The site on this polymerase beta nucleotidyltransferase domain-containing protein poses a problem of mixed chemistry. Hydrophobic side chains from its helices and strands lie among charges of both signs, so a binder must cover the nonpolar surface while leaving the polar groups with partners or access to water. The binder here is a nanobody, edited by a script, with each step made on the best design so far, the current lead. All structures and effects on binding described here are computed, and none is measured.

Target sequence: MTRQQYLEIIKNKIKKYNVLSVYIFGSYAKGTDQENSDIDLLMILDDDQQTEQVVNALSIELFPREYPIDILAYTRNQIKSKLKWNTFFQSIKKEGILIYGQDVIRVD

Starting nanobody: QVQLQESGGGLVQAGGSLRLSCAVSGIISSIRAMYWYRQAPGKQRELVAIIIRGIGTFYADSAKGRFTISRDNTKNTVYLQMDNLKPEDTAVYYCNARGRYESYWGQGTQVTVSS

Structure prediction before any mutation:
């Protein structure tokens, strides 16, 4: 199974959780990825969602994992707040690659 | 600086096909992702397809199975093959190049699908 095929499986599984968008970040987004690099995903959820419950449910559905994946999840309001001050999330806004949904972090 | 030029739009009947091209010029070594977006009048711009260096291609649900994004590295051109077109596909189509620090947009090409 390729990384592309695995990410498509993940995209299909997230449809039931009302996910607004998914971005690739980290080494794959920066082009510094190595053979054993984790795939870093940021999920942005609507503000009425319980992000930890969604990540936990998705993690169970993805077990056992074909590739090392880190999944972060935040609501739209949480991301808006973090983008003001947090250099980590500012780098995701700059370098993140949207693979699903609307580009909610770059809408202006 | 990177410059993007879309072409291949036009008028087509429902069920027909078009191939959009996005010619990329300038310094392109830092470009990680190429996108096709579309925007119908009065609607928000929506993602259609993505090609990501080293990973592959992704599609919006509305495009999956009908549209194919591809890249010709010898011509520095990204394509969107659109098959089985529907009136709902009528929009201005934009290509977008995203690098590490900046993104670049083309001027758009109109696609009109008549019933």

Numbering runs sequentially along each chain, without an antibody scheme. At the start, the binder's CDR2 meets the target helix bearing Gln4, Leu7 and Glu8, while binder Tyr35, Leu47, Ile50 and Ile52 cover the target strand from Ile97 to Ile99. Arginines in CDR3 face target Glu95 and Arg106.

## Step 1: positions 28 and 57

With threonine in place of Ile28 in CDR1 and proline in place of Thr57 in CDR2, predicted affinity rises. Position 28 has no stable contact before or after. Proline keeps the backbone hydrogen bond to target Gln4 but gives up the threonine's side-chain bond. Elsewhere, binder Arg32 gains a salt bridge to target Asp33, and binder Ala33 settles against target Ile97. Proline may stiffen the loop usefully, though neither edit is tested alone. Both are carried forward.

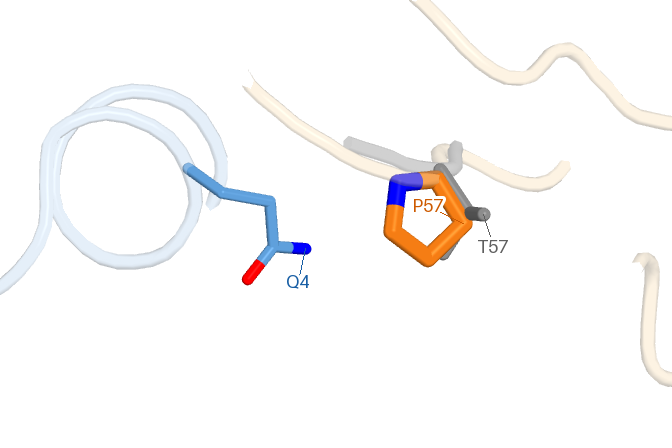
Proline in place of Thr57 beside target Gln4, with the old side chain gray, the new one orange and the target residue blue. Throughout, dashed lines are the polar contacts of just the one model drawn; only those that persist from model to model count as bonds in the text.

## Step 2: positions 32, 52 and 98

Valine in place of Arg32, asparagine in place of Ile52 and histidine in place of Arg98, one in each CDR, weaken the modelled interaction. The variant cannot be placed reliably, so its contacts are unknown. Plausible costs include removing the charge that pairs with target Asp33 and the nonpolar side chain that covers target Ile97. The current lead stays.

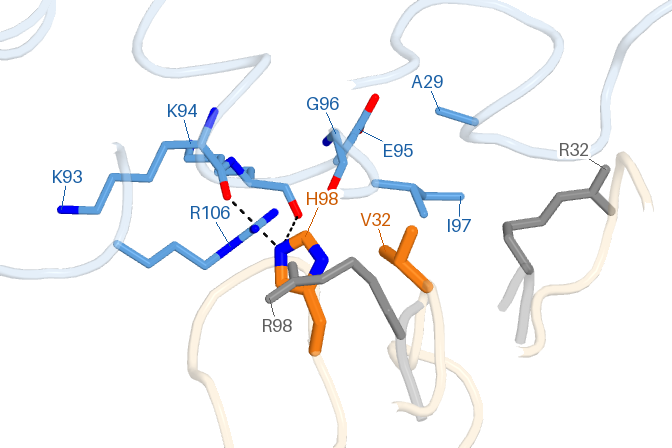
Histidine in place of Arg98 and valine in place of Arg32, with target Ala29, Lys94, Ile97 and Arg106.

## Step 3: position 103

Computed binding goes down with glutamate in place of Ser103 in CDR3. The serine has no lasting contact with the target and the variant's bound position is uncertain, so contacts do not explain the result. Serine remains.

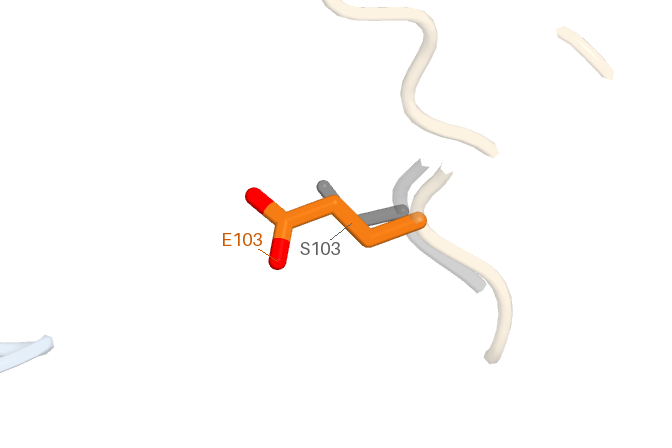
Glutamate in place of Ser103, with no target residue near enough to draw.

## Step 4: position 58

With leucine in place of Phe58 in CDR2, predicted affinity rises sharply. Leucine retains the ring's contacts with target Gln4, Leu7 and Glu8 and also reaches target Ile99, while neighboring binder Tyr59 gains a backbone hydrogen bond to target Glu8. The smaller, branched side chain probably fits better between helix and strand, letting the adjacent backbone approach. This variant becomes the current lead.

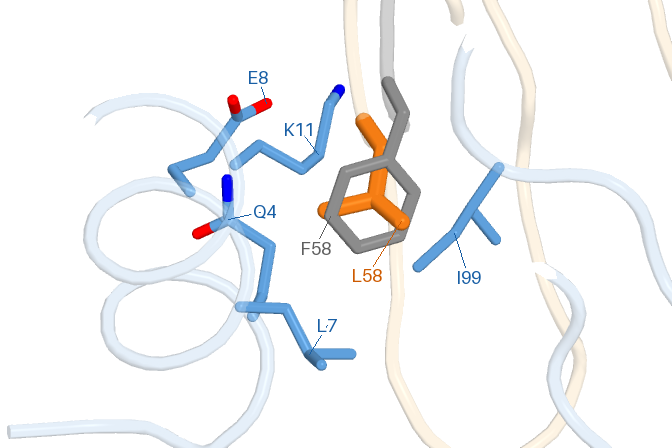
Leucine in place of Phe58 among target Gln4, Leu7, Glu8, Lys11 and Ile99.

## Step 5: positions 59 and 98

Arginine in place of Tyr59 in CDR2 and asparagine in place of Arg98 in CDR3 make the modelled interaction much weaker. Position 59 keeps its backbone bonds to target Glu8 and Lys11. Binder Arg98 bonds to the backbone of target Lys94 and lies against target Arg106, whereas the shorter asparagine only grazes target Gly96.

In the binder's framework, Leu47 leaves target Leu98 and Lys64 loses its salt bridge to target Glu8. A new bond from binder Arg53 to the backbone of target Gly31 apparently cannot compensate, and both edits are dropped.

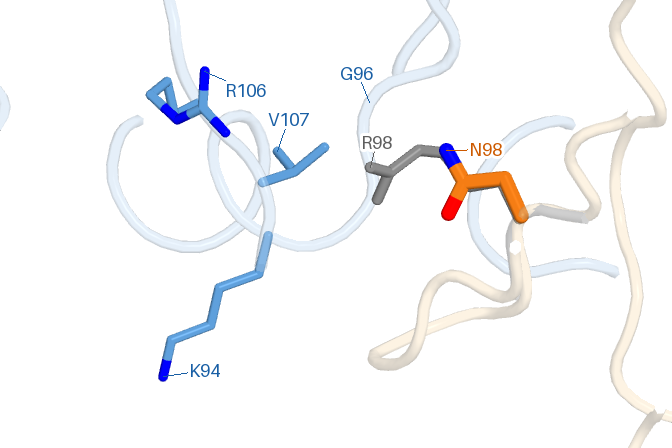
Asparagine in place of Arg98, with target Lys94, Gly96, Arg106 and Val107.

## Step 6: position 103

Glutamate in place of Ser103, now on the lead carrying Leu58, leaves computed binding essentially unchanged. Neither side chain engages the target consistently, which fits a neutral result. The edit is not adopted.

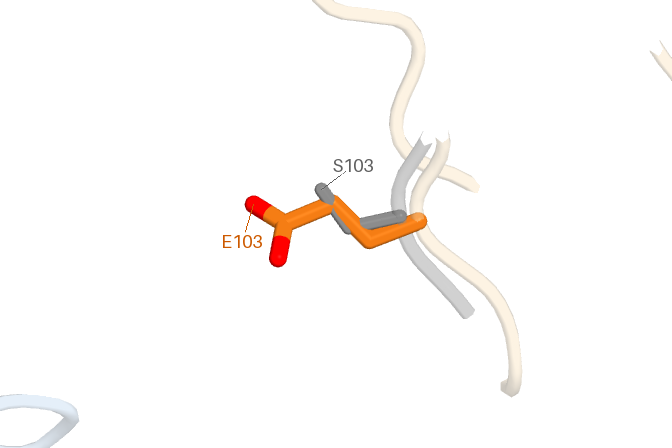
Glutamate in place of Ser103, with no target residue within drawing distance.

## Step 7: position 55

With phenylalanine in place of Ile55 in CDR2, predicted affinity falls steeply. Isoleucine rests on target Gln4, Leu7 and Tyr28. The ring loses Gln4 but adds target Arg3, Ile24 and Ile39, while binder Leu47 parts from target Leu98. The extra bulk may shift the binder's seating, so that touching more residues locally costs fit elsewhere. Isoleucine stays.

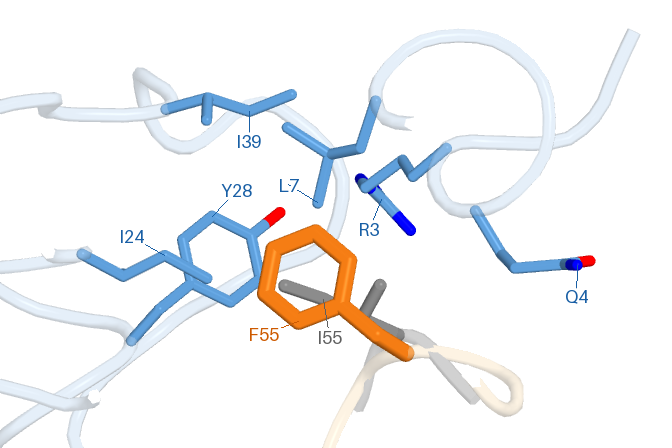
Phenylalanine in place of Ile55 among target Arg3, Gln4, Leu7, Ile24, Tyr28 and Ile39.

## Step 8: positions 52, 58 and 101

Methionine in place of Ile52, phenylalanine in place of Leu58 and glutamine in place of Tyr101 send computed binding far down. Methionine keeps target Ile97 and adds Tyr28, and the CDR3 glutamine merely brushes target Lys94. Phenylalanine trades target Gln4 and Glu8 for Ile24.

Although new hydrogen bonds form elsewhere, those from binder Tyr59 to target Glu8 and binder Arg98 to target Lys94 disappear. Step 4 makes the returning phenylalanine a likely contributor. None of the edits is kept.

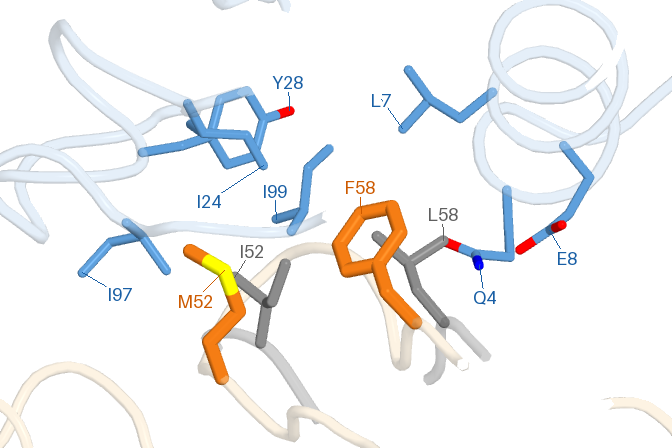
Phenylalanine in place of Leu58 and methionine in place of Ile52, with target Leu7, Ile24, Tyr28, Ile97 and Ile99.

## Step 9: positions 35, 50 and 56

Given leucine in place of Tyr35, leucine in place of Ile50 and isoleucine in place of Gly56, the modelled interaction gets much weaker. No dependable complex emerges. In the current lead, both CDR2 residues make only glancing contact, whereas Tyr35 of CDR1 covers target Leu98 and bonds to its backbone. Leucine's side chain cannot supply that bond, and replacing glycine may also strain the loop. The lead is unchanged.

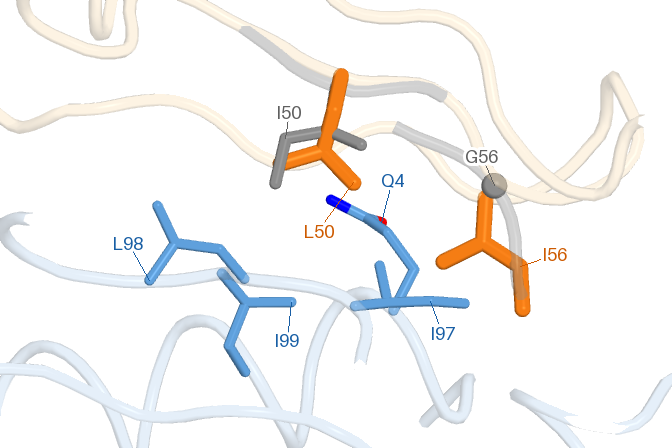
Isoleucine in place of Gly56 and leucine in place of Ile50, laid onto the earlier design's pose beside target Gln4, Ile97, Leu98 and Ile99.

## Step 10: positions 98, 99 and 103

Given lysine in place of Arg98, threonine in place of Gly99 and glutamate in place of Ser103, all in CDR3, the modelled interaction gets stronger. Lysine keeps the bond to the backbone of target Lys94 and no longer presses against target Arg106, though the like charges remain close. Glutamate now forms a salt bridge with that arginine, despite nearby target Asp103. Position 99 still has no regular partner.

Binder Arg32 and Arg45 gain hydrogen bonds to target Tyr28 and Gln102, respectively, and binder Tyr101 meets target Glu95. Since glutamate alone does not help in earlier steps, its pairing may depend on the accompanying edits. All three enter the current lead.

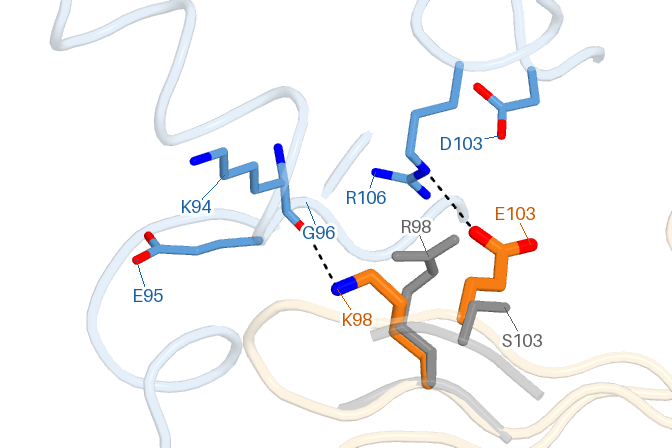
Lysine in place of Arg98 and glutamate in place of Ser103, with target Lys94, Glu95, Asp103 and Arg106.

## Step 11: positions 57 and 59

Histidine in place of Pro57 and aspartate in place of Tyr59 bring computed binding down. Both CDR2 positions retain their backbone bonds, but histidine lacks proline's packing against target Gln4, and aspartate puts a negative charge beside target Glu8. That glutamate loses its salt bridge to binder Lys64, and binder Leu47 slips off target Leu98. Repulsion may contribute, and the pair is set aside.

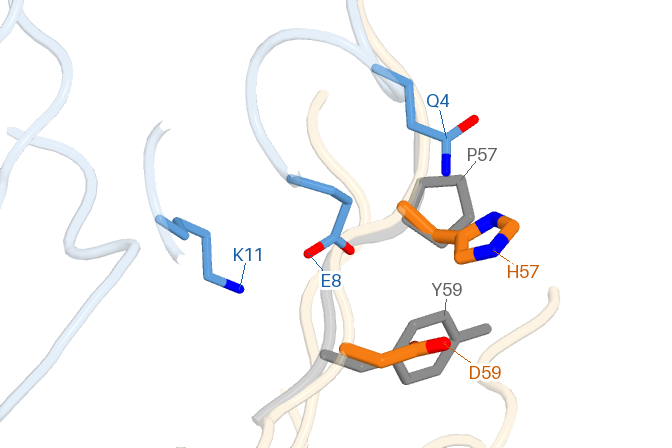
Aspartate in place of Tyr59 and histidine in place of Pro57, with target Gln4, Glu8 and Lys11.

## Step 12: positions 56 and 59

With aspartate in place of Gly56 and phenylalanine in place of Tyr59, predicted affinity falls a long way. The bound arrangement is too uncertain to read. Binder Tyr59 bonds through its backbone, which phenylalanine shares, so suspicion leans toward the loss of a flexible glycine next to target Gln4, although the edits are not separated. Neither is retained.

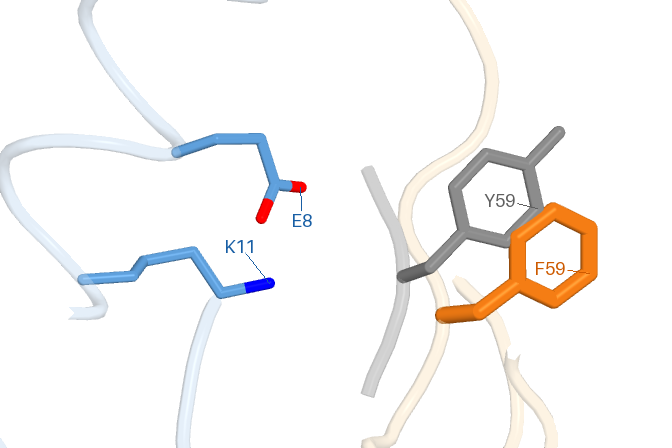
Phenylalanine in place of Tyr59 beside target Glu8 and Lys11.

## Step 13: positions 35, 55 and 57

Arginine in place of Tyr35, valine in place of Ile55 and isoleucine in place of Pro57 give a weaker modelled interaction. Hydrogen bonds to target Leu98 and Gln4 survive, but packing thins. Arginine no longer covers Leu98, the new isoleucine does not cover Gln4, and valine reaches only target Tyr28. Binder Leu47, Ile52 and Leu58 also lose contacts, though Ile52 picks up target Ile24. Hydrogen bonds alone seem insufficient, and the current lead stands.

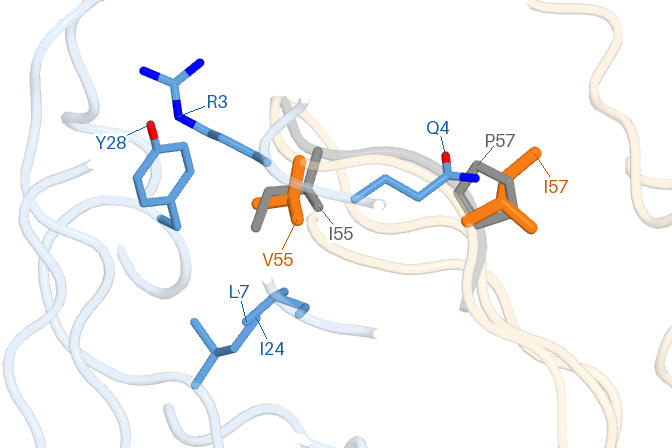
Valine in place of Ile55 and isoleucine in place of Pro57, with target Gln4, Leu7, Ile24 and Tyr28.

## Step 14: positions 32 and 54

With proline in place of Arg32 in CDR1 and leucine in place of Gly54 in CDR2, computed binding goes down sharply. Proline touches target Ala29 but forfeits arginine's links to target Tyr28, Gly31 and Asp33. Leucine lies against Asp33, which glycine only skims. That carboxylate thus exchanges a positive partner for a nonpolar neighbor, probably a costly trade. Both edits are discarded.

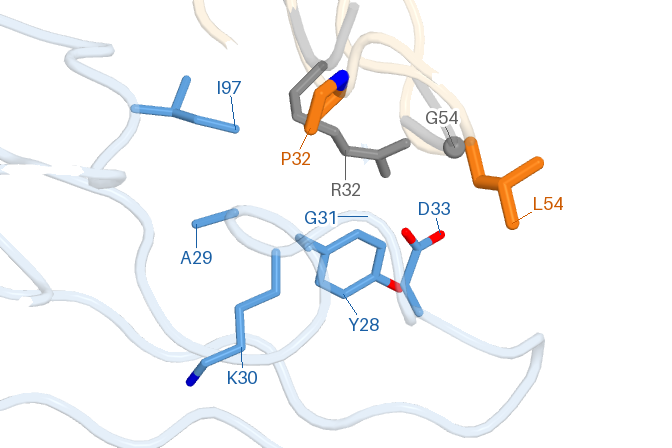
Proline in place of Arg32 and leucine in place of Gly54, with target Tyr28, Ala29, Gly31 and Asp33.

## Step 15: positions 102 and 103

Aspartate in place of Glu102 and methionine in place of Glu103 leave predicted affinity about level. In CDR3, position 102 has no persistent contact either way. Methionine exchanges the salt bridge to target Arg106 for packing against it and removes the like charge near target Asp103. These effects may cancel. The lead keeps its glutamates.

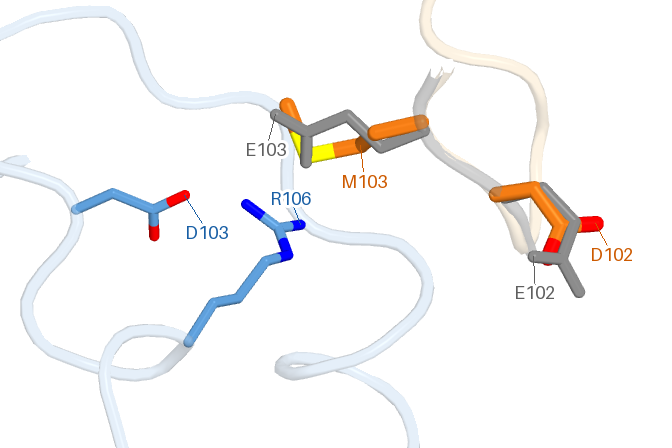
Methionine in place of Glu103 and aspartate in place of Glu102, with target Asp103 and Arg106.

## Step 16: positions 35 and 58

Leucine in place of Tyr35 and valine in place of Leu58 greatly weaken the modelled interaction. Without a trustworthy structure, the explanation is tentative: leucine lacks the hydroxyl for bonding to target Leu98, and valine may be too short to span target Leu7 and Ile99. The variant is dropped.

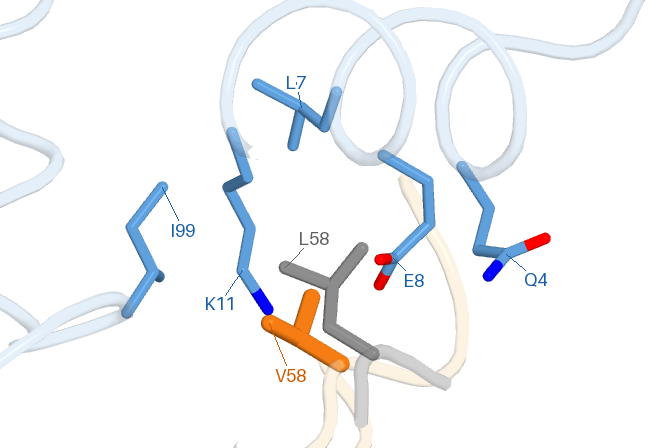
Valine in place of Leu58 among target Gln4, Leu7, Glu8, Lys11 and Ile99.

## Step 17: positions 58, 59 and 100

With glutamine in place of Leu58, valine in place of Tyr59 and isoleucine in place of Arg100, predicted affinity falls heavily. Glutamine bonds to target Lys11 and the backbone of target Gln4 but loses target Ile99. Valine lacks tyrosine's backbone bonds to the helix. In CDR3, isoleucine still touches target Lys30 but cannot form arginine's salt bridge with target Glu95. The new polar contacts apparently do not repay these losses, so the lead stays.

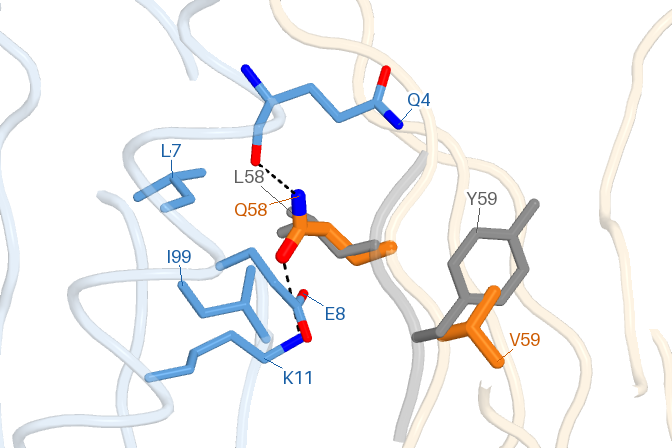
Glutamine in place of Leu58 and valine in place of Tyr59, with target Gln4, Leu7, Glu8, Lys11 and Ile99.

## Step 18: positions 33, 35 and 103

Arginine in place of Ala33, arginine in place of Tyr35 and alanine in place of Glu103 take computed binding far down. The variant finds no reliable placement. Long, charged CDR1 side chains plausibly suit hydrophobic target Ile97 and Leu98 poorly, and alanine cannot pair with target Arg106. These edits are not adopted.

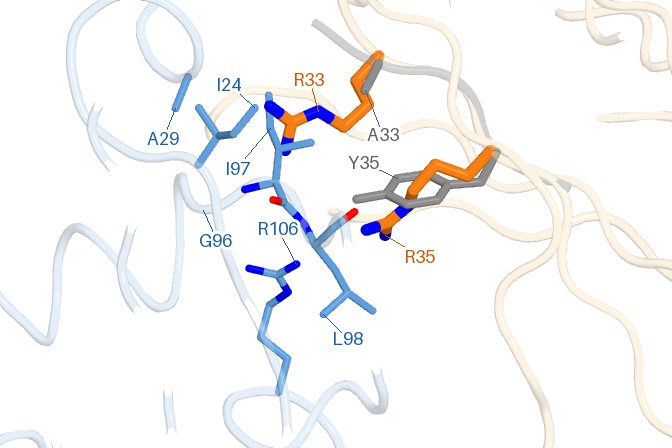
Arginine in place of both Ala33 and Tyr35, laid onto the earlier design's pose near target Ile24, Ile97, Leu98 and Arg106.

## The resulting design

The best design overall comes from step 10 and carries Thr28, Pro57, Leu58, Lys98, Thr99 and Glu103. Its predicted affinity is far above that of the start, and its interface is modelled with confidence.

Final sequence: QVQLQESGGGLVQAGGSLRLSCAVSGITSSIRAMYWYRQAPGKQRELVAIIIRGIGPLYADSAKGRFTISRDNTKNTVYLQMDNLKPEDTAVYYCNAKTRYEEYWGQGTQVTVSS

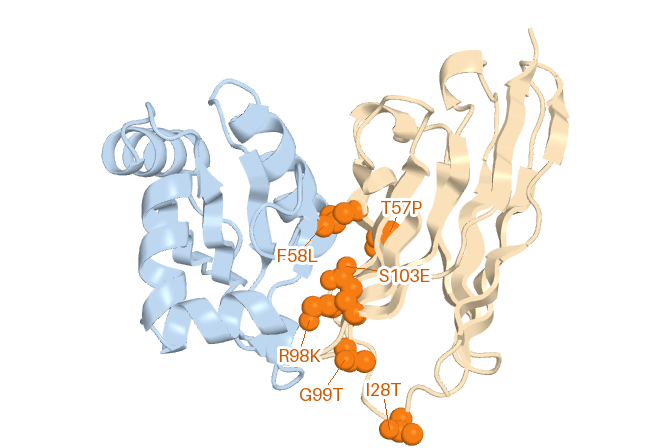
The whole final complex, with the target pale blue, the binder pale orange and side chains that differ from the start as orange spheres.

## What the target asks of a binder

The predictions favor medium-sized aliphatic side chains against the target helix. The clearest evidence is at binder Leu58 and Ile55, each preferred over phenylalanine in a single edit. Beside them, Pro57 and Tyr59 hold the helix through backbone hydrogen bonds.

The other preferences rest on contacts and combined edits, and are less certain. Along the target strand, the predictions favor binder Tyr35, which both packs and donates a hydrogen bond, with small Ala33 and nonpolar Leu47 and Ile52. Around this core they favor complementary charges: binder Arg32, Asp61, Lys64 and Arg100 opposite target Asp33, Lys15, Glu8 and Glu95, respectively. Binder position 98 suits a long donor such as lysine that reaches the backbone of target Lys94, while position 103 can meet target Arg106 with glutamate or methionine.

The predictions argue against aromatic bulk at binder positions 55 and 58 and, more tentatively, against replacing Tyr35, Gly54 or Gly56, placing an acid beside target Glu8, or depriving target Asp33 of its positive partner.